# Mutating a nanobody against an antibiotic biosynthesis monooxygenase

The starting design was a 118-residue nanobody (VHH) modelled against the antibiotic biosynthesis monooxygenase of Wenzhouxiangella sp. XN24, where it lay across a strand and the helical surface beside it. Every structure and binding outcome described here was computed rather than measured.

Target sequence: MFGLLGKIIALHGKREALARVLIDGVGGMPGCLSYIVAYDLQDEDALWVTEVWENKESHEASLSVPSVQDAISEGRSLIWTFGERFETTPVGGTVSARLRKAIRKDGPGETAVPMFTPR

Starting nanobody: QVQLVESGGGLVRPGGSLRLSCAASGSTGSIDMMGWYRQAPGKQRELVARILSDGITAYADSVKGRFTISRDNAKNAVYLQMNSLKPEDTAVYYCNAITNFLLLRQYWGQGTQVTVSS

Residues are numbered sequentially along each chain, without an antibody numbering scheme. The binder's L47, R50, A58 and A60 gathered around target W80, while its Y37 hydrogen-bonded to target T81 and its R50 to the backbone of target I79. Binder M33, I98 and L104 lay against target F82. On the helical side, binder D32 and L52 met target R76, and L102 in CDR3 rested on target L63, V68 and I72.

Each variant was made from, and compared with, the best design so far, called the baseline. Mutations were carried forward only if they improved on it.

## CDR1 and CDR2 along the target strand

The first mutation, M33K, replaced a CDR1 methionine that rested against target F82. With lysine swapped in, the nanobody ended up a far weaker predicted binder. It could not be placed reliably on the target, so its new contacts were unknown. A likely cause was the cost of burying a charged amine beside a nonpolar ring.

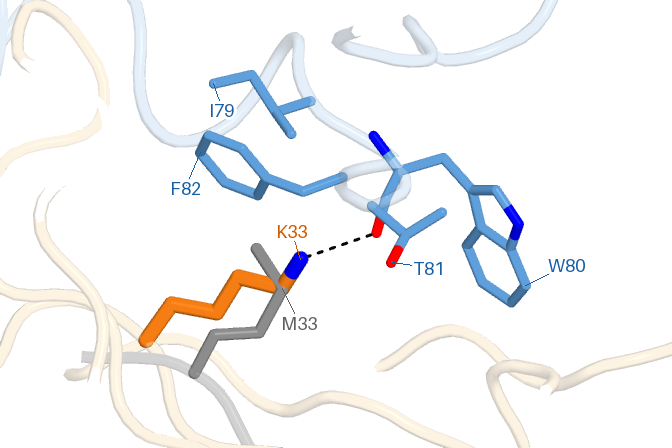
Binder mutation M33K near target W80, T81 and F82, with the old side chain in gray, the new one in orange and target residues in blue. Throughout, dashed lines are the polar contacts of just the one model drawn; the discussion ignores those that don't recur across predictions.

R50Y+L104F changed the CDR2 arginine that held target I79 and W80, together with a CDR3 leucine that touched target I8 and F82. This variant was expected to bind far less tightly than the baseline, and no dependable binding mode emerged. A lost hydrogen bond, crowding by the new rings, or both could have been responsible.

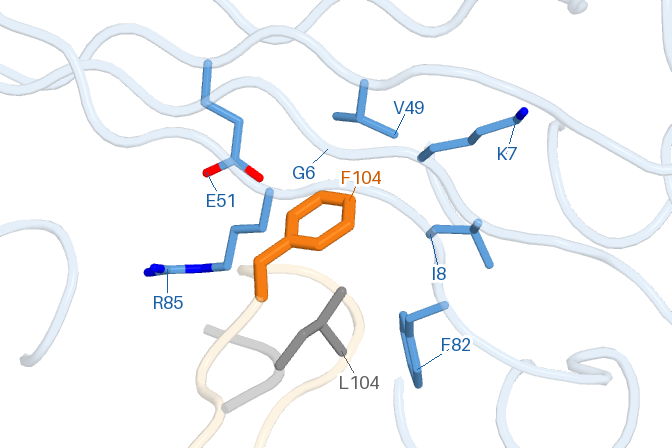
Binder mutation L104F, shown with target I8, F82 and R85.

## Around target I72, R76 and W80

F101M altered a CDR3 phenylalanine that only grazed target I72. In the prediction, this variant engaged the target about as strongly as the baseline did. The methionine settled against target R76 and F82, so a flexible nonpolar chain apparently fitted here, although its new contacts brought no net gain.

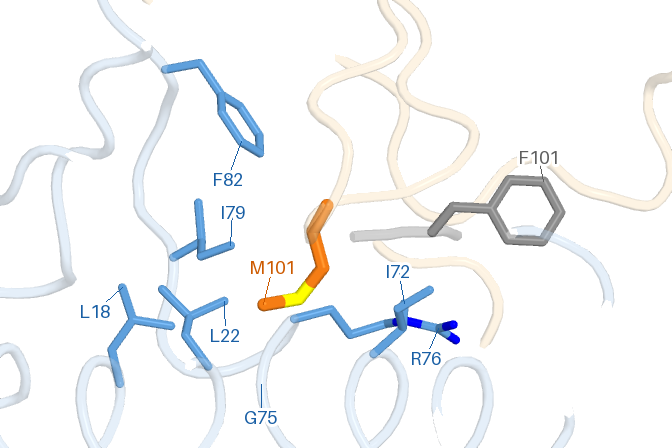
Binder mutation F101M among target I72, R76 and F82, with the old binder laid onto the new pose.

R50A+S53L removed the arginine side chain that reached target I79 and W80, and enlarged a CDR2 serine that lightly touched target R76. Predicted binding moved sharply downward, and the complex had no trustworthy arrangement. Alanine could neither reach the target backbone nor cover a tryptophan ring, but the leucine may also have contributed.

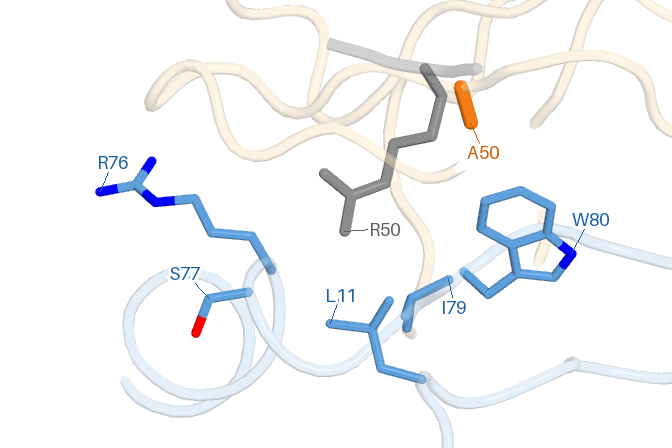
Binder mutation R50A, shown with target R76, I79 and W80.

A58W+N100W put tryptophans in place of a CDR2 alanine lying against target W80 and a CDR3 asparagine at the edge of target I72. Against the target, this form was predicted to perform far worse than the baseline, and its placement was uncertain. Either large ring might have obstructed a close approach.

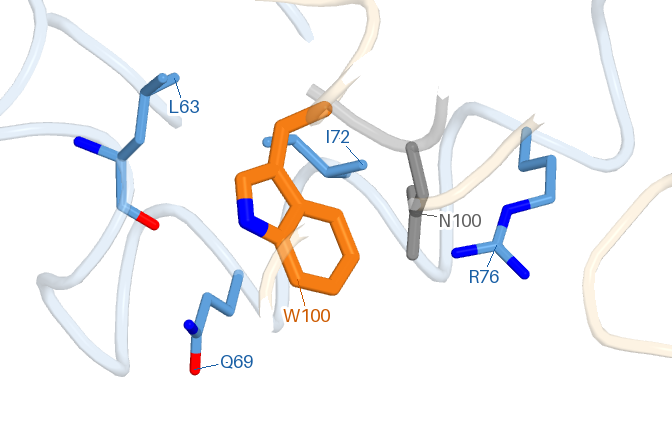
Binder mutation N100W beside target L63, Q69, I72 and R76.

N100D+F101M changed two CDR3 neighbours, each in marginal contact with target I72. With both mutations in place, the modelled binder plausibly held the target about as well as the baseline. Binder M101 again lay against target R76 and F82, while D100 found no lasting partner. The pair thus behaved much like F101M alone.

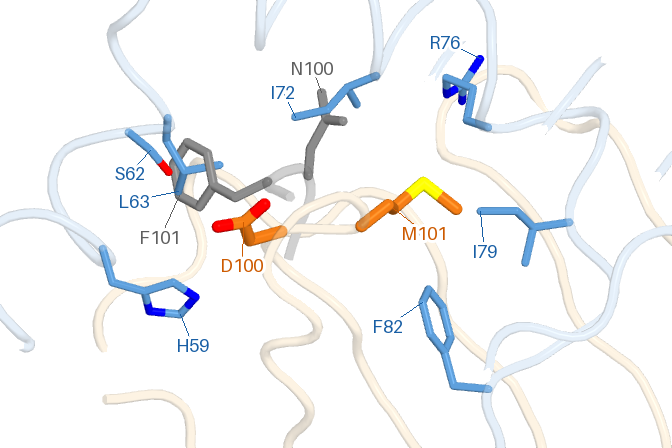
Binder mutations N100D+F101M with target L63, I72, R76 and F82, the old binder superimposed on the new pose.

N100D was then made alone, replacing the asparagine that skimmed target I72. This swap left the nanobody a weaker predicted binder. Yet the aspartate lay against target L63 and I72, and binder F101 gained a contact with target L22. The added contacts did not explain the decline, although holding a carboxylate close to nonpolar side chains may have carried a cost.

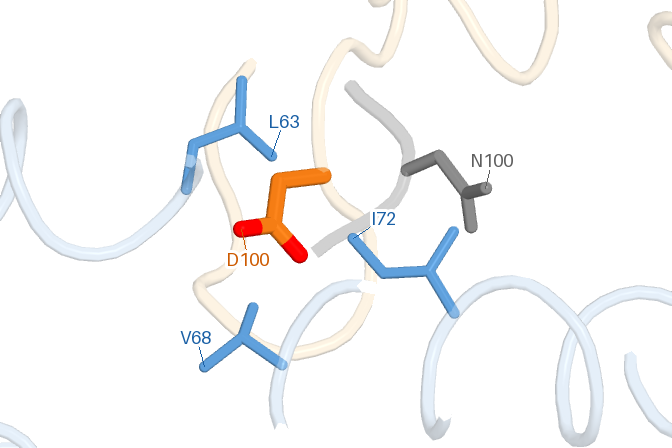
Binder mutation N100D near target L63, V68 and I72, with the old binder laid onto the new pose.

Y59W enlarged a CDR2 tyrosine that made only glancing contact with target W80. The variant was expected to bind less tightly than the baseline. The new ring's contact was just as marginal, and binder A60 lost its hold on target W80. The mutation may therefore have disturbed a neighbour's fit while adding little of its own.

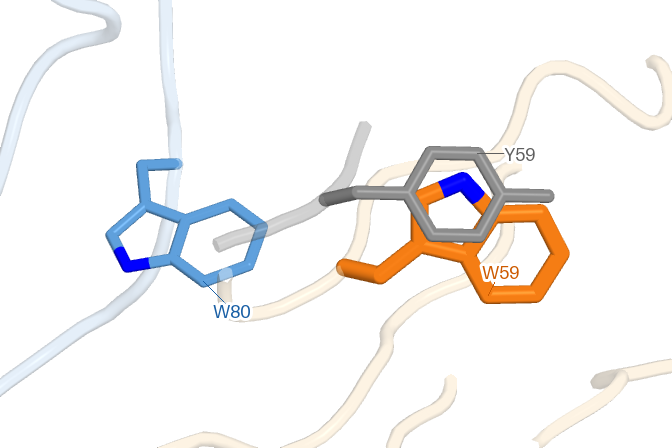
Binder mutation Y59W beside target W80.

N100E placed a longer acidic side chain at the CDR3 position bordering target I72. This variant was computed to engage the target about as strongly as the baseline did. The glutamate leaned on target L63. Its extra methylene may have let the charge stay nearer water than that of aspartate in the single N100D variant.

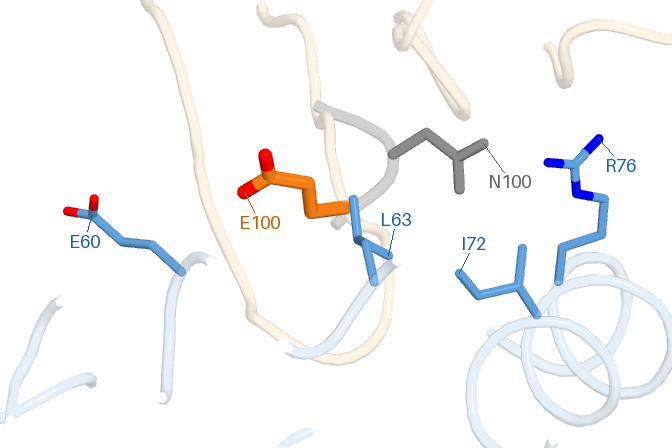
Binder mutation N100E with target E60, L63, I72 and R76.

## CDR2 facing target I79 and W80

R50M+L103F replaced the arginine at target I79 and W80, along with a CDR3 leucine that contacted target H59 and L63 and made a backbone hydrogen bond to target R85. The direction of predicted binding was steeply downward, with no reliable geometry to inspect. Methionine kept a long side chain but lacked arginine's hydrogen-bond donors. That loss could not be separated from any effect of the phenylalanine.

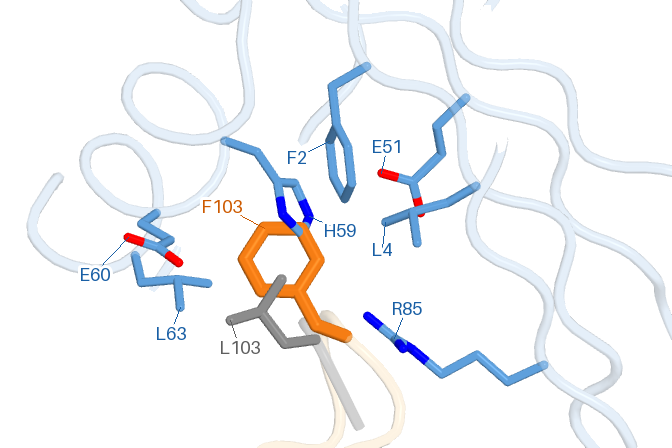
Binder mutation L103F near target H59, E60, L63 and R85, with the variant laid onto the earlier design's pose.

R50S changed only the arginine that bonded to the target I79 backbone and lay against target W80. This form performed far worse than the baseline in the prediction and found no convincing position on the target. With no second mutation involved, the result pointed to binder R50 itself. Serine was polar but probably too short to make either contact.

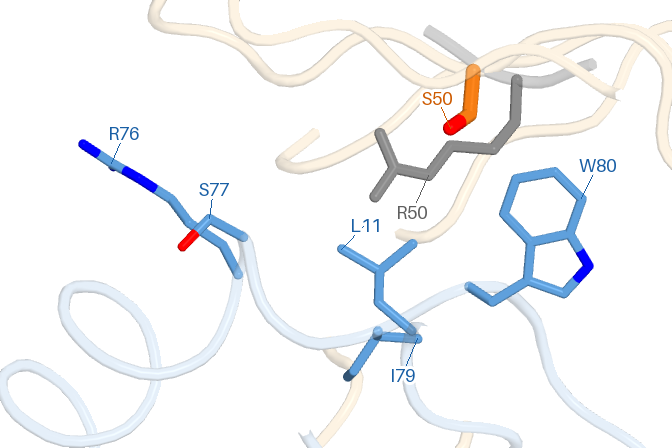
Binder mutation R50S, shown with target S77, I79 and W80.

R50E+I98M reversed the charge of the same arginine and replaced a CDR3 isoleucine that touched target F82. With these mutations in place, the modelled binder plausibly held the target less well, and its orientation was unresolved. Glutamate could not donate the arginine's hydrogen bond, which may account for the decline. Why the decline was smaller than in the other R50 variants remained unexplained.

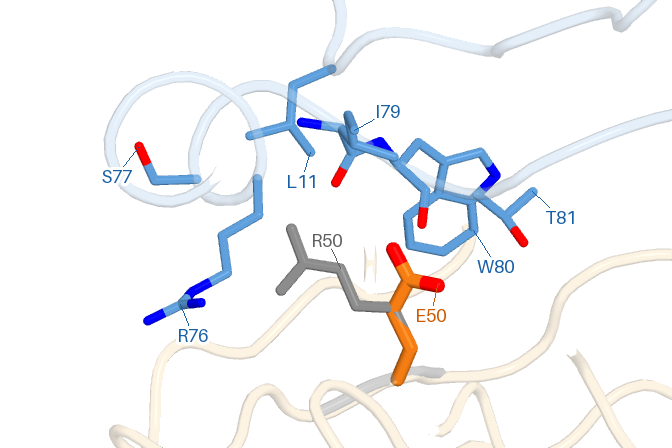
Binder mutation R50E near target I79, W80 and T81, with the variant superimposed on the earlier design's pose.

A58S+Y59R changed two CDR2 residues at target W80, the alanine resting on it and the tyrosine just reaching it. After this double swap, the nanobody ended up a weaker predicted binder. The serine kept the alanine's contact and the arginine stayed peripheral, but binder A60 again parted from target W80. Both variants that replaced Y59 shared this loss, suggesting that the tyrosine helped position its neighbour, although a role for A58S was not excluded.

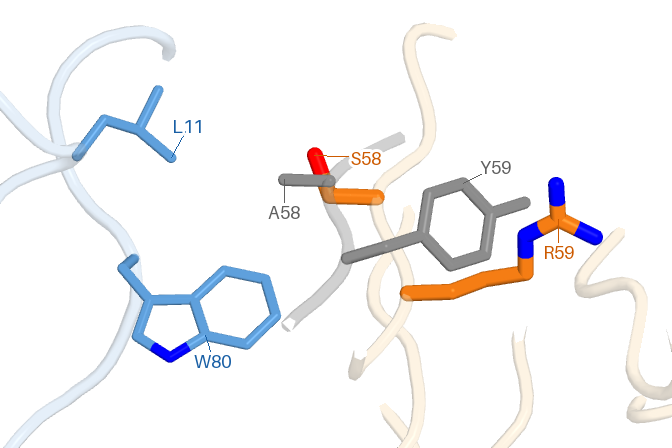
Binder mutations A58S+Y59R with target L11 and W80.

D32W+R50F substituted aromatic residues for the CDR1 aspartate that formed a salt bridge with target R76 and for the arginine at target I79 and W80. The variant was expected to bind far less tightly than the baseline and gave no credible complex. Given the R50S result, losing the arginine may have been sufficient, so little could be learned about D32W.

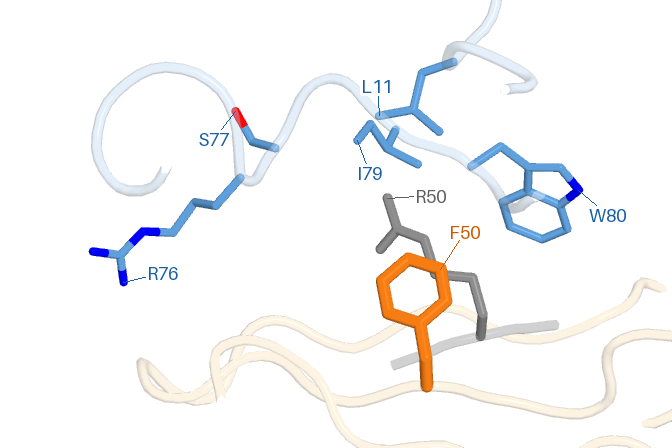
Binder mutation R50F, shown with target R76, I79 and W80.

R50L put a purely nonpolar side chain where the arginine had met target I79 and W80. In the model, this variant engaged the target far less strongly than the baseline did, and it could not be positioned with confidence. Neither serine nor leucine had stood in for binder R50, which suggested that the site needed long reach and hydrogen-bond donation together.

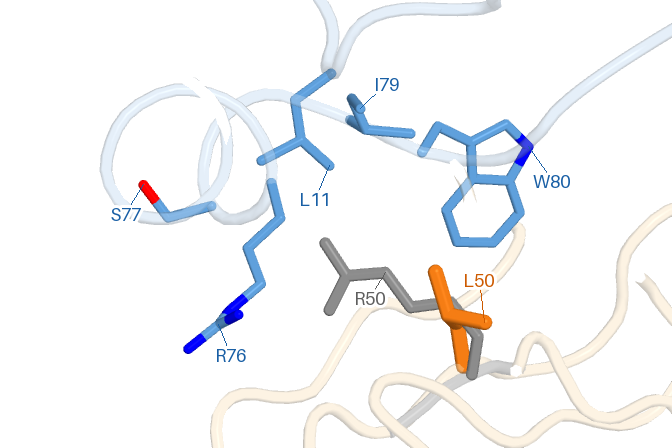
Binder mutation R50L near target I79 and W80, with the variant laid onto the earlier design's pose.

## The helical surface and target F82

D32F replaced the CDR1 aspartate that paired with target R76. Predicted binding showed no clear movement in either direction, and the starting design remained the baseline. The phenylalanine lay against target R76 and F82, and this packing may have offset the lost salt bridge.

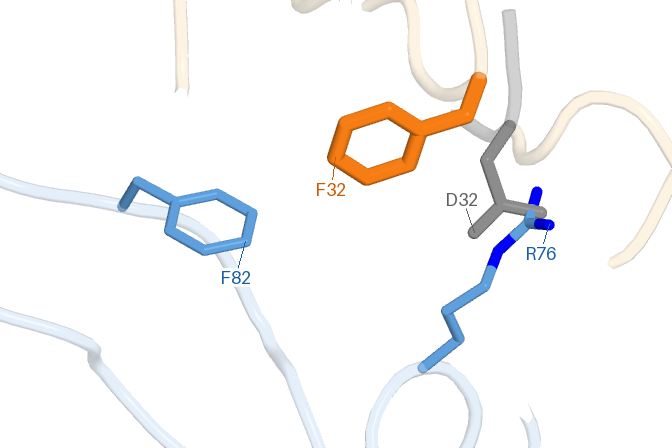
Binder mutation D32F beside target R76 and F82.

I56D+L103R changed a CDR2 isoleucine with no persistent target contact, together with the CDR3 leucine that touched target H59 and L63 and made a backbone hydrogen bond to target R85. This form was predicted to perform better against the target, and it became the new baseline.

The binder shifted on the target. Its R103 kept the contact with target L63 and the backbone bond to target R85, and it now lay along target E60 and formed a salt bridge with it. Binder D56 only brushed target S77. Arginine offers a nonpolar stem with a charged tip, which made R103 the likelier source of the gain, but neither mutation was tested alone.

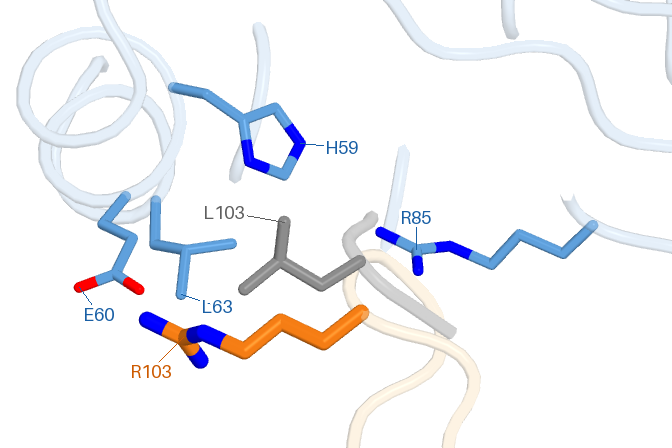
Binder mutation L103R with target H59, E60, L63 and R85.

L104V, made on the I56D+L103R baseline, shortened a CDR3 leucine that now rested against target F82 and R85. With valine in place, the modelled binder plausibly held the target better, and the mutation was kept. Valine touched the same two residues, so the contacts alone did not explain the gain. Its compact, beta-branched side chain may have suited the shifted interface or steadied the local backbone.

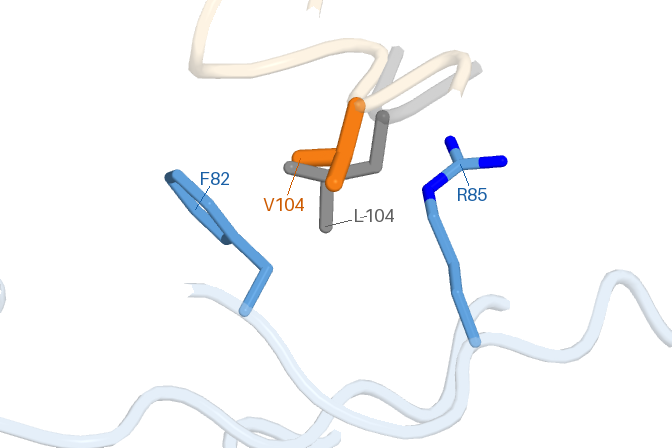
Binder mutation L104V beside target F82 and R85.

## What the target wants from a binder

The best design overall was I56D+L103R+L104V. It was predicted to bind far better than the starting nanobody, although its interface was modelled with only moderate confidence.

Final nanobody: QVQLVESGGGLVRPGGSLRLSCAASGSTGSIDMMGWYRQAPGKQRELVARILSDGDTAYADSVKGRFTISRDNAKNAVYLQMNSLKPEDTAVYYCNAITNFLRVRQYWGQGTQVTVSS

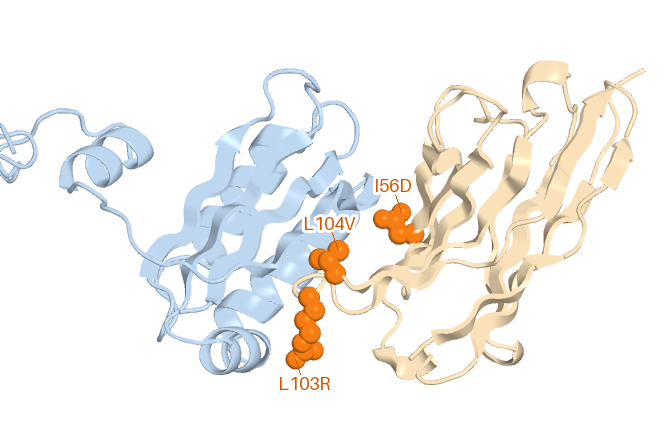
The whole final complex, with the target in pale blue, the binder in pale orange and the side chains that differ from the start as orange spheres.

Along the target strand, the predictions favored arginine at binder position 50, bonded to the backbone of target I79 and lying against target W80. Binder L47, A58 and A60 completed the packing around that tryptophan, with Y59 apparently in support, and Y37 bonded to target T81. Target F82 was met by nonpolar side chains at binder positions 98, 101 and 104, with valine preferred to leucine at 104 once I56D+L103R was present.

On the helical side, the favored design placed binder L102 on target L63, V68 and I72, and paired the long, positive R103 with target E60. Binder L52 and F101 lay against target R76, which also hydrogen-bonded to binder S53. There was some latitude here, since D32F, N100E and F101M each left predicted binding about unchanged.

The predictions argued most consistently against replacing binder R50. They also disfavored lysine at position 33, aspartate alone at 100, both variants that replaced Y59, and the pair of tryptophans at 58 and 100. Overall, they favored preserving the contacts around target W80 and matching CDR3 to the charge and shape of the surface formed by target E60, L63, F82 and R85.